# Side-chain swaps in a minibinder against a DUF3299 protein

The target is a DUF3299 domain-containing protein from a Saprospiraceae bacterium.

Target sequence: MIFNLSVVIGINAQSKDMWTTLGLVTFRTSYNPEYMMETKIPKISGAVEKIDGTIIEVEGYIIPLTGQISQSHFMLSKFPQSTCFFCGKAGPETAMQVFMKNNQKVKITERKVKVKGTLLVNPKDASSLLYTLENAEIFEL

Starting binder: EDLFNGRYVRGLRIRDLDDGSEVEADLAFREGDIVYFFFYDKKGKFKVESVDINDKSFRERIVKR

The predicted pose of the binder on its target:
Amino acid sequence: MIFNLSVVIGINAQSKDMWTTLGLVTFRTSYNPEYMMETKIPKISGAVEKIDGTIIEVEGYIIPLTGQISQSHFMLSKFPQSTCFFCGKAGPETAMQVFMKNNQKVKITERKVKVKGTLLVNPKDASSLLYTLENAEIFEL
Amino acid sequence: EDLFNGRYVRGLRIRDLDDGSEVEADLAFREGDIVYFFFYDKKGKFKVESVDINDKSFRERIVKR
């Protein structure tokens, strides 16, 4: 009993993937005549609203925006490139734009990384990227 | 056909600058004055290419129907 007081507190021992919370969003499709294209209009959950503007940690795959070996602006994806949002195989709730703190450069890697930053949620516009991390710091796993 | 800052579109036909071929971008995304195109080239390689919207070549990148 005493060596496992965590039976009482073990509820907190389970980690939750941040993408689970970020995935709590629904979409409706509408035609946008300004772009002459279909657009998806997001409706975010109360769980996502509560974390908007807070510092969060997210694990994911870097999707580079240039051919340079180090970048301070890149995308973070829940999925590897071959199955990610940017290749058309996953929804916008699985991706985010990252701006590194003080424009620090990050060496591009195919391994999963952890990024900590301030979450900005943009639910207002059709076809907007939902999620941005600002002032970010990166950690290898 | 005009992209606003922070928005994306899918299915835009573009010209691959490396070989001049026409491809469909899986995604085009604008941040500031830069548009990023995510696409598979004719050889099946995934690419990201960018262009400044104020560059004369931007309109040449977009394939008209």
């Amino acid at each position: 009993m005493i060596f496992n007081l965590s039976v009482v507190i073990g509820i907190n021992a389970q980690s939750k993937d941040m993408w689970t919370t970020l995935g709590l969003v629904t979409f409706r499709t509408s035609y946008n005549p300004e772009y002459m294209m279909e657009t998806k209009i997001p409706k975010i959950s109360g769980a996502v609203e509560k974390i908007d503007g807070t510092i969060i940690e997210v694990e994911g795959y870097i999707i580079p925006l240039t051919g340079q070996i180090s970048q301070s602006h890149f995308m973070l994806s829940k999925f590897p490139q071959s199955t990610c949002f940017f290749c058309g195989k996953a929804g916008p709730e699985t991706a985010m734009q990252v701006f590194m703190k003080n424009n620090q450069k990050v060496k591009i890697t195919e391994r999963k990384v952890k990024v900590k930053g301030t979450l900005l949620v943009n639910p207002k516009d059709a076809s907007s990227l939902l999620y941005t991390l600002e002032n970010a710091e990166i950690f290898e796993l | 056909e005009d992209l606003f800052n922070g928005r994306y579109v899918r299915g835009l036909r573009i010209r691959d600058l490396d070989d001049g071929s026409e491809v469909e971008a899986d995604l085009a995304f604008r941040e500031g004055d830069i548009v990023y195109f995510f696409f598979y080239d004719k050889k099946g390689k995934f690419k990201v290419e960018s262009v400044d919207i104020n560059d004369k070549s931007f309109r040449e990148r977009i394939v008209k129907r």

Nothing here was made or tested; all structures and binding effects are predictions.

## Variant 1

Problem: In binder strand 4, Phe38 rests against target Leu65 and Phe86. Should Phe38→Tyr go into affinity maturation?

Solution: No; predicted binding weakens, so the starting design remains the running best. Tyr38 keeps target Phe86, trades Leu65 for Ile63 and hydrogen-bonds to Pro64's backbone. That bond may not repay the cost of burying a hydroxyl.

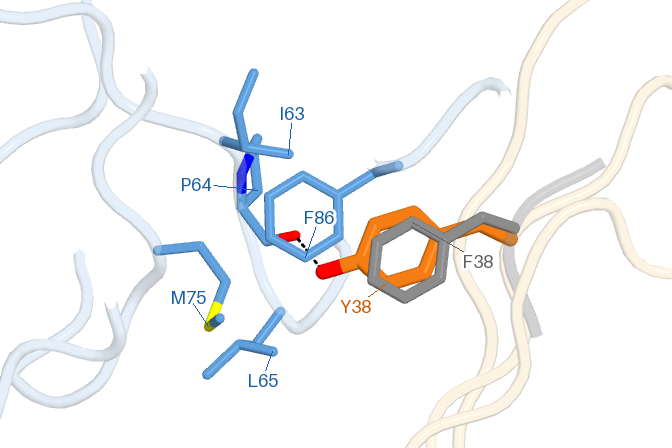
Phe38→Tyr beside target Ile63, Pro64, Leu65 and Phe86, with the old side chain gray, the new orange and target residues blue. In every panel, a dashed line is a polar contact in that particular model; the discussion ignores those that don't recur across predictions.

## Variant 2

Problem: Binder Arg7, in strand 1, hydrogen-bonds to target Tyr35, touches Ser127 and salt-bridges Asp125. How does Arg7→His change predicted affinity?

Solution: It rises, making this the running best. His7 only grazes target Ala126, Ser127 and Ser128, while binder Leu27 gains target Phe86. These contacts do not readily explain the improvement.

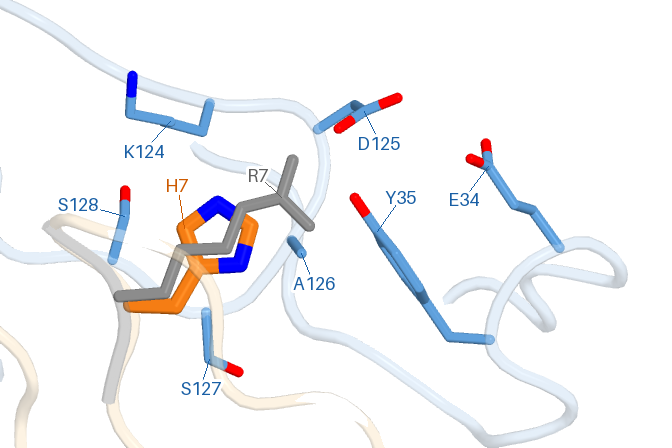
Arg7→His near target Tyr35, Asp125 and Ser127.

## Variant 3

Problem: Binder Gly6 hydrogen-bonds backbone to backbone with target Leu129, Phe29 meets target Gln97 and Leu129, and Phe38 meets target Leu65 and Phe86. Does Gly6→Phe + Phe29→Tyr + Phe38→Leu hurt or help?

Solution: It hurts predicted binding badly and is dropped. No reliable complex emerges. Crowding at position 6 could contribute, but no swap is isolated.

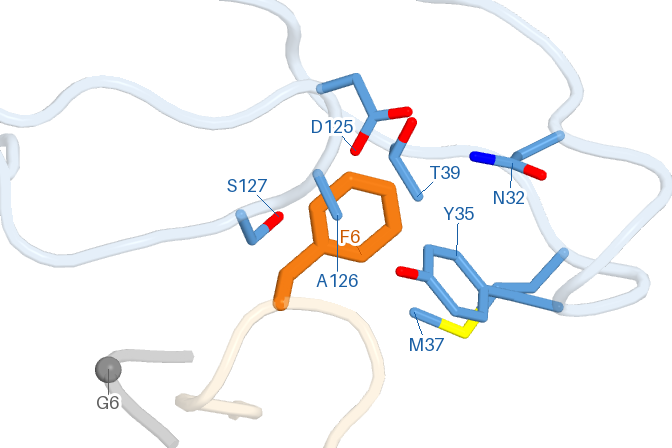
Gly6→Phe overlaid on the earlier pose, near target Tyr35, Met37 and Ser127.

## Variant 4

Problem: Binder Glu31, in strand 3, lies against target His73, Gln97 and Phe99, hydrogen-bonding to Gln97. Should Glu31→Ala be kept?

Solution: No; predicted binding falls sharply. The binder cannot be placed with confidence, perhaps because a methyl group leaves this patch uncovered.

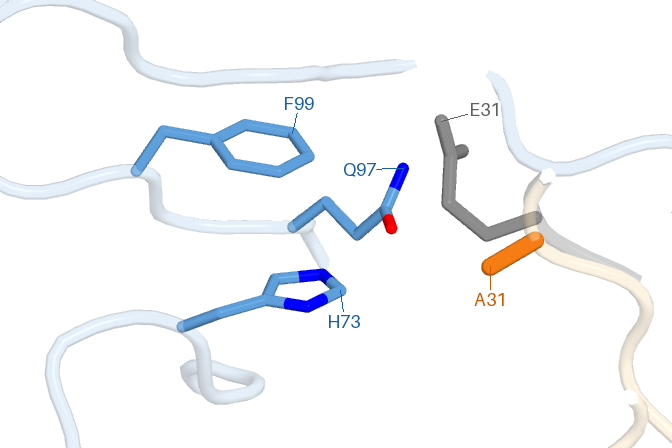
Glu31→Ala overlaid on the earlier pose, beside target His73, Gln97 and Phe99.

## Variant 5

Problem: Binder Gly6 bonds to target Leu129's backbone, His7 grazes target Ala126 to Ser128, and loop residue Arg10 bonds to the target backbone at Phe85 and Ala90. What does Gly6→Asn + His7→Tyr + Arg10→Glu do to predicted affinity?

Solution: It falls, and the running best stands. The binder shifts: Asn6 brushes target Ala126, Tyr7 meets target Asp125, and Glu10 salt-bridges target Lys40. Binder Tyr8 loses target Phe85 and Ser127, suggesting that strand 1 has slipped from its anchors.

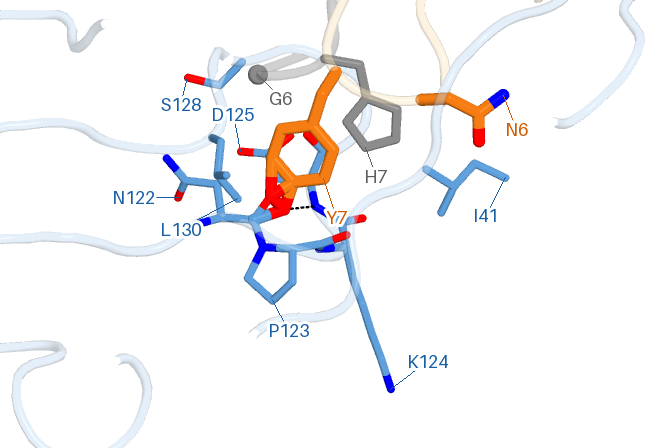
His7→Tyr + Gly6→Asn near target Asp125 and Ser128, with the old binder overlaid on the new pose.

## Variant 6

Problem: Binder Phe29, in strand 3, contacts target Gln97 and Leu129. Say whether Phe29→Asn hurts or helps.

Solution: It hurts predicted binding severely and is discarded. The model finds no dependable arrangement. A short polar amide probably cannot replace the ring's nonpolar surface.

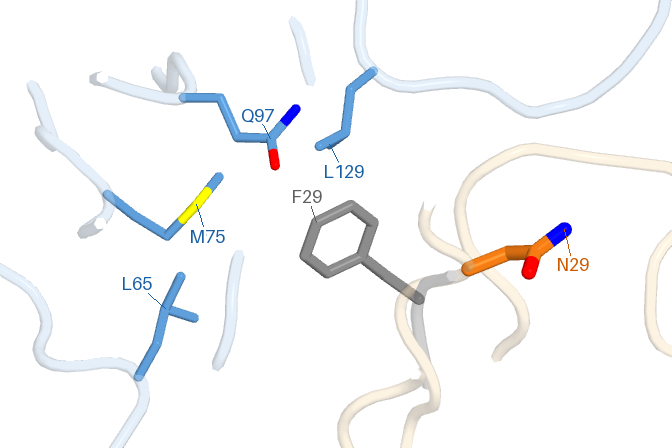
Phe29→Asn overlaid on the earlier pose, near target Met75, Gln97 and Leu129.

## Variant 7

Problem: Binder Tyr36, in strand 4, leans on target Leu65. Should Tyr36→Ile go forward?

Solution: No; binding is predicted to suffer greatly, and the docking becomes uncertain. Isoleucine is hydrophobic but may lack the ring's reach and flat face.

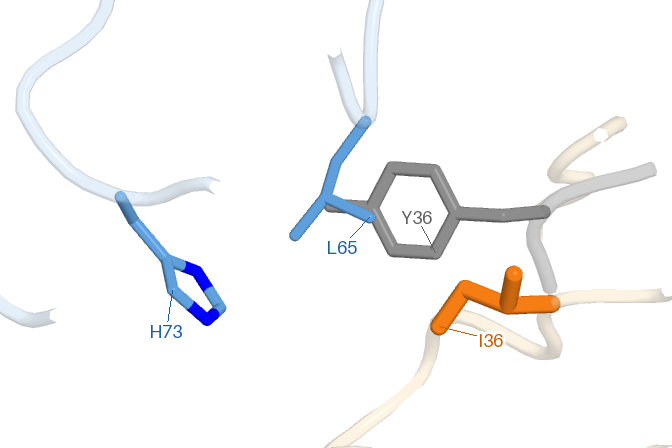
Tyr36→Ile near target Leu65 and His73.

## Variant 8

Problem: Binder Tyr8 contacts target Phe85, Pro92, Ser127 and Ser128. Binder Asp26 and Tyr40 touch target Cys87, and Tyr40 hydrogen-bonds to target Gln81. Describe predicted affinity after Tyr8→Ser + Asp26→Gly + Tyr40→Phe.

Solution: It plunges, so the swaps are dropped. No credible placement remains. Losing the well-connected Tyr8 ring is one plausible cause, though all three swaps remove interacting groups.

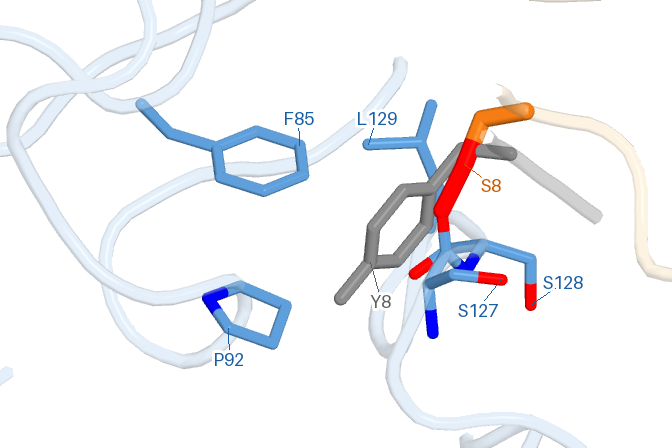
Tyr8→Ser near target Phe85, Pro92 and Ser127.

## Variant 9

Problem: Binder Glu31 contacts target His73, Gln97 and Phe99, while loop residues Leu3 and Gly32 have no lasting target partner. Does Leu3→Ile + Glu31→Tyr + Gly32→Lys hurt or help?

Solution: It helps predicted binding, and all three swaps enter the running best. Tyr31 covers the same patch without the hydrogen bond to target Gln97; Ile3 and Lys32 make no consistent contact. A ring may suit these aromatic neighbours, but the credit belongs to the set.

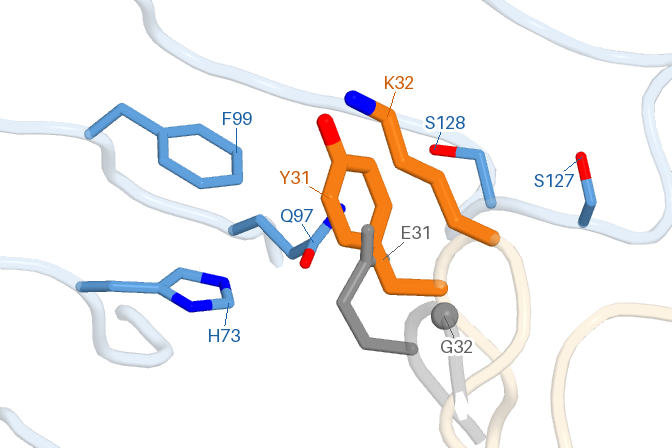
Glu31→Tyr + Gly32→Lys near target His73, Gln97 and Phe99.

## Variant 10

Problem: Binder Leu27 meets target Phe85 and Phe86, Phe29 meets target Met75, Gln97 and Leu129, and Phe4 has no regular partner. Should Phe4→Val + Leu27→Tyr + Phe29→Ile be adopted?

Solution: No; predicted binding is far weaker, with no trustworthy complex. Enlarging one strand 3 side chain while shrinking another may spoil the fit.

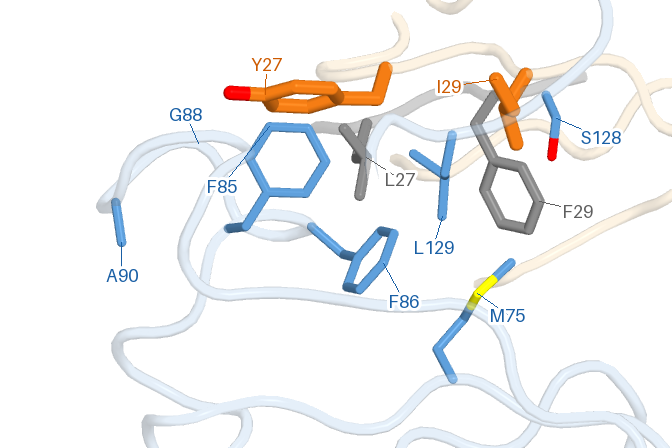
Phe29→Ile + Leu27→Tyr near target Met75, Phe85, Phe86 and Leu129.

## Variant 11

Problem: Binder Phe29 contacts target Met75, Gln97 and Leu129; Tyr31 covers target His73, Gln97 and Phe99; and Val48, in strand 5, touches target Leu65. How does predicted affinity respond to Phe29→Tyr + Tyr31→Asp + Val48→Ile?

Solution: It drops steeply, leaving the running best unchanged. The binder's position is unresolved. Asp31, like alanine earlier, may be too short, though the other swaps could contribute.

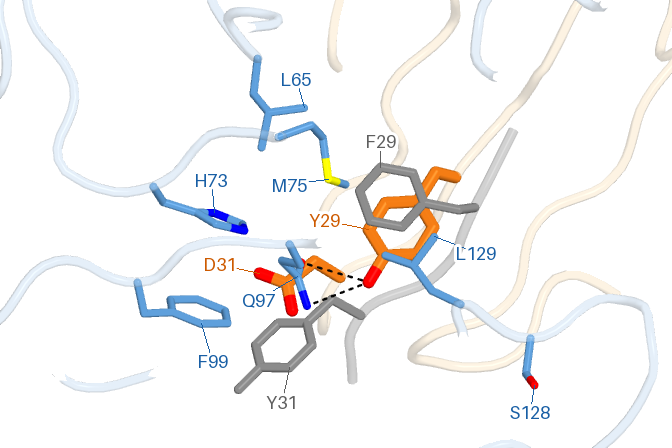
Phe29→Tyr + Tyr31→Asp near target His73, Met75, Gln97 and Phe99.

## Variant 12

Problem: Binder Arg10 hydrogen-bonds to the target backbone at Phe85 and Ala90, while Val9 and Leu12 lack stable contacts. Does Val9→Ala + Arg10→Trp + Leu12→Met hurt or help?

Solution: It hurts predicted binding greatly and is rejected. Trp10 turns to target Glu38 and Lys40, Ala9 and Met12 touch target Met37, and binder Leu27 loses target Phe85. The new contacts apparently cannot replace the hold around Phe85.

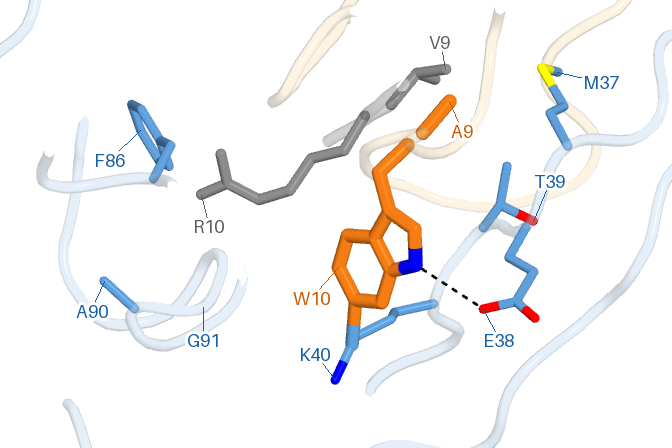
Arg10→Trp + Val9→Ala near target Met37, Glu38, Lys40 and Ala90.

## Variant 13

Problem: Binder Leu27 meets target Phe85 and Phe86, Phe29 meets target Met75, Gln97 and Leu129, and Asn5 has no fixed partner. Should Asn5→Phe + Leu27→Val + Phe29→Met advance?

Solution: No; predicted binding declines. Phe5 merely skims the target, Val27 keeps both phenylalanines, and Met29 loses target Gln97. Slimmer side chains may fill this hydrophobic surface less well.

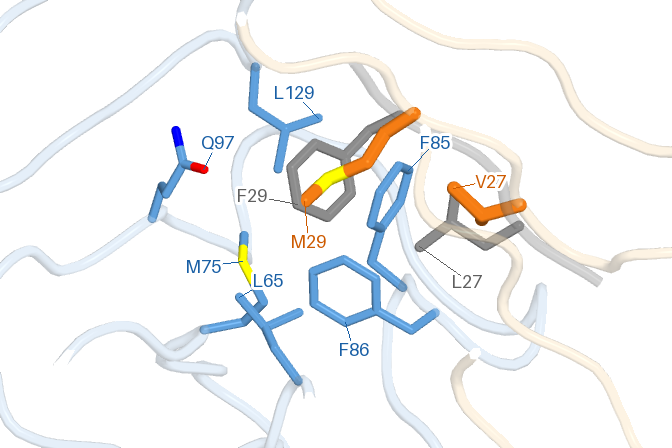
Phe29→Met + Leu27→Val near target Met75, Phe85, Phe86 and Gln97.

## Variant 14

Problem: Binder Gly6, in strand 1, has no persistent target contact in this model of the running best. Describe the predicted effect of Gly6→Leu on affinity.

Solution: It falls a long way, so glycine stays. Leu6 grazes target Met37, while binder Arg10 loses its bonds to target Phe85 and Ala90, and binder Leu27 also leaves Phe85. Glycine's small size or backbone freedom may let this strand seat properly.

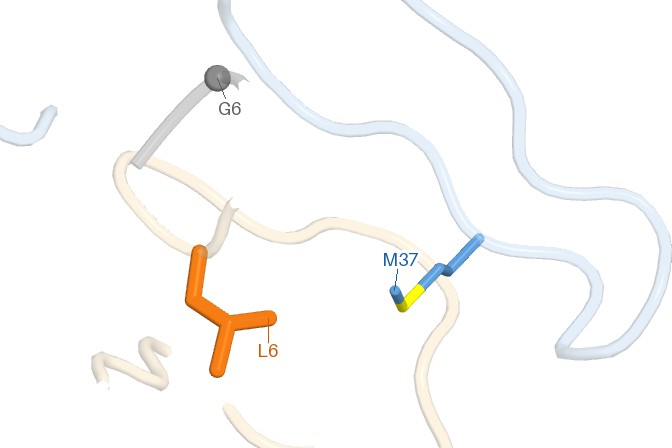
Gly6→Leu near target Met37, with the old binder overlaid on the new pose.

## Variant 15

Problem: Binder Asp26, in strand 3, only brushes target Phe86. Does Asp26→Met hurt or help?

Solution: It helps predicted binding and joins the running best. Met26 settles against target Cys87, probably because the longer side chain reaches that loop more easily.

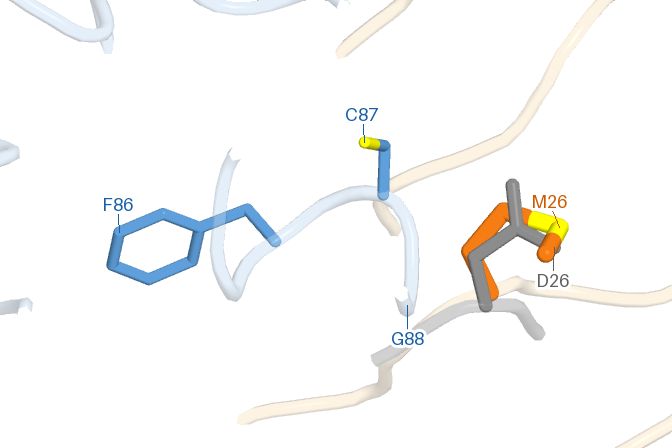
Asp26→Met beside target Phe86, Cys87 and Gly88.

## Variant 16

Problem: Binder Met26 rests against target Cys87. Should Met26→Glu go into affinity maturation?

Solution: Optional; predicted binding is about the same, and methionine stays. Glu26 also reaches target Cys87, suggesting that length matters more than charge here.

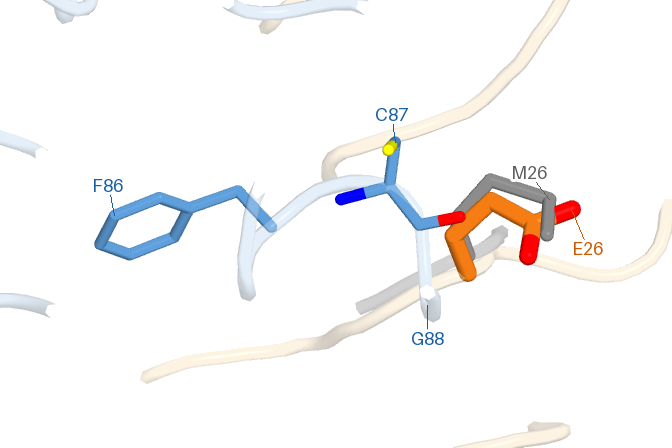
Met26→Glu beside target Phe86, Cys87 and Gly88.

## Variant 17

Problem: Binder His7 contacts target Asp125 to Ser128, Phe29 meets target Met75, Gln97 and Leu129, and Phe46, in strand 5, meets target Gln81, Phe86 and Cys87. How does His7→Gln + Phe29→Tyr + Phe46→Leu change predicted affinity?

Solution: It probably falls, so the running best stands. Tyr29 keeps its partners and adds a hydrogen bond to target Gln97. However, Gln7 loses target Asp125 and Ser128, Leu46 loses target Phe86, and binder Tyr40's bond to target Gln81 disappears. Those losses may outweigh the gain.

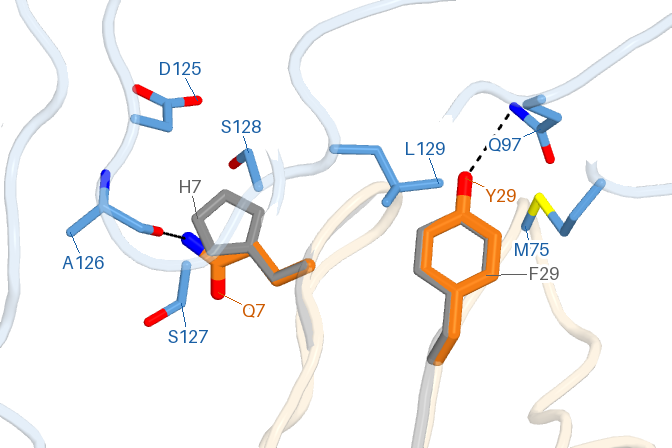
His7→Gln + Phe29→Tyr near target Gln97, Ala126, Ser127 and Leu129.

## Variant 18

Problem: Binder Phe29 sits among target Met75, Gln97 and Leu129. Say whether Phe29→Arg hurts or helps.

Solution: It hurts predicted binding heavily and is discarded. No convincing complex forms, likely because this largely nonpolar site accommodates a charge poorly.

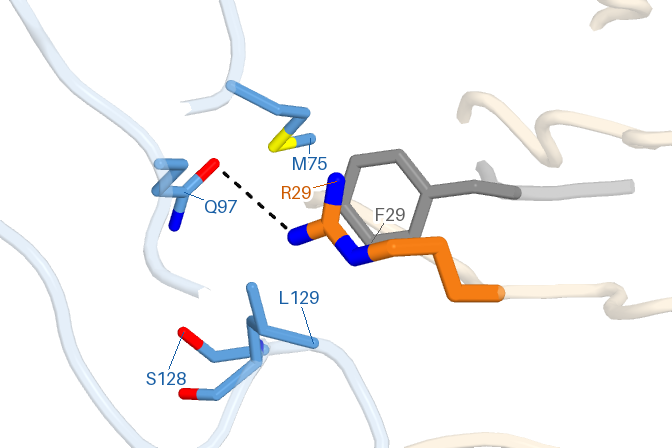
Phe29→Arg near target Met75, Gln97 and Leu129.

## What the predictions favor

The best design overall is variant 15, carrying Leu3→Ile + Arg7→His + Asp26→Met + Glu31→Tyr + Gly32→Lys. It is predicted to bind far better than the start, through a confidently modelled interface.

Final binder: EDIFNGHYVRGLRIRDLDDGSEVEAMLAFRYKDIVYFFFYDKKGKFKVESVDINDKSFRERIVKR

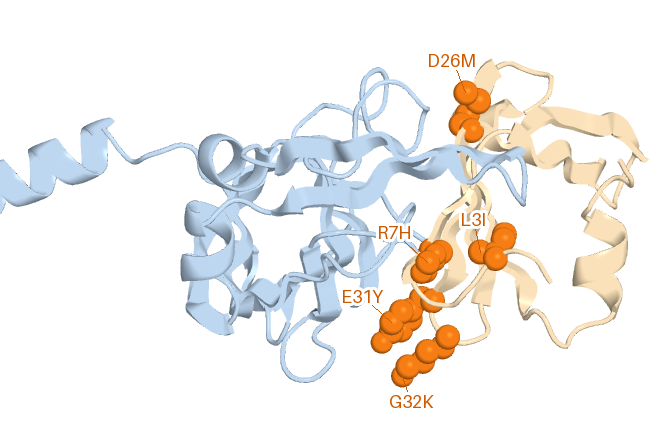
The final complex, with the target pale blue, the binder pale orange and changed side chains as orange spheres.

The predictions favor a binder sheet rich in aromatic and hydrophobic side chains. Binder Phe29 fits against target Met75, Gln97 and Leu129, and Tyr31 covers target Gln97 and Phe99. Binder Tyr36, Phe38 and Val48 gather around target Leu65. Binder Leu27, Tyr40 and Phe46 hold the target loop from Gln81 to Cys87, helped by a long side chain, methionine or glutamate, at position 26.

At the sheet's edge, they favor binder Gly6 and Tyr8 bonding to the target backbone at Leu129 and Ser127, with histidine between them. Binder Arg10 supplies hydrogen bonds to the target backbone at Phe85 and Ala90, although it was only ever swapped alongside other residues.

The models argue against bulk at binder position 6, asparagine or arginine at 29, short side chains at 31, isoleucine at 36 and an added hydroxyl at 38.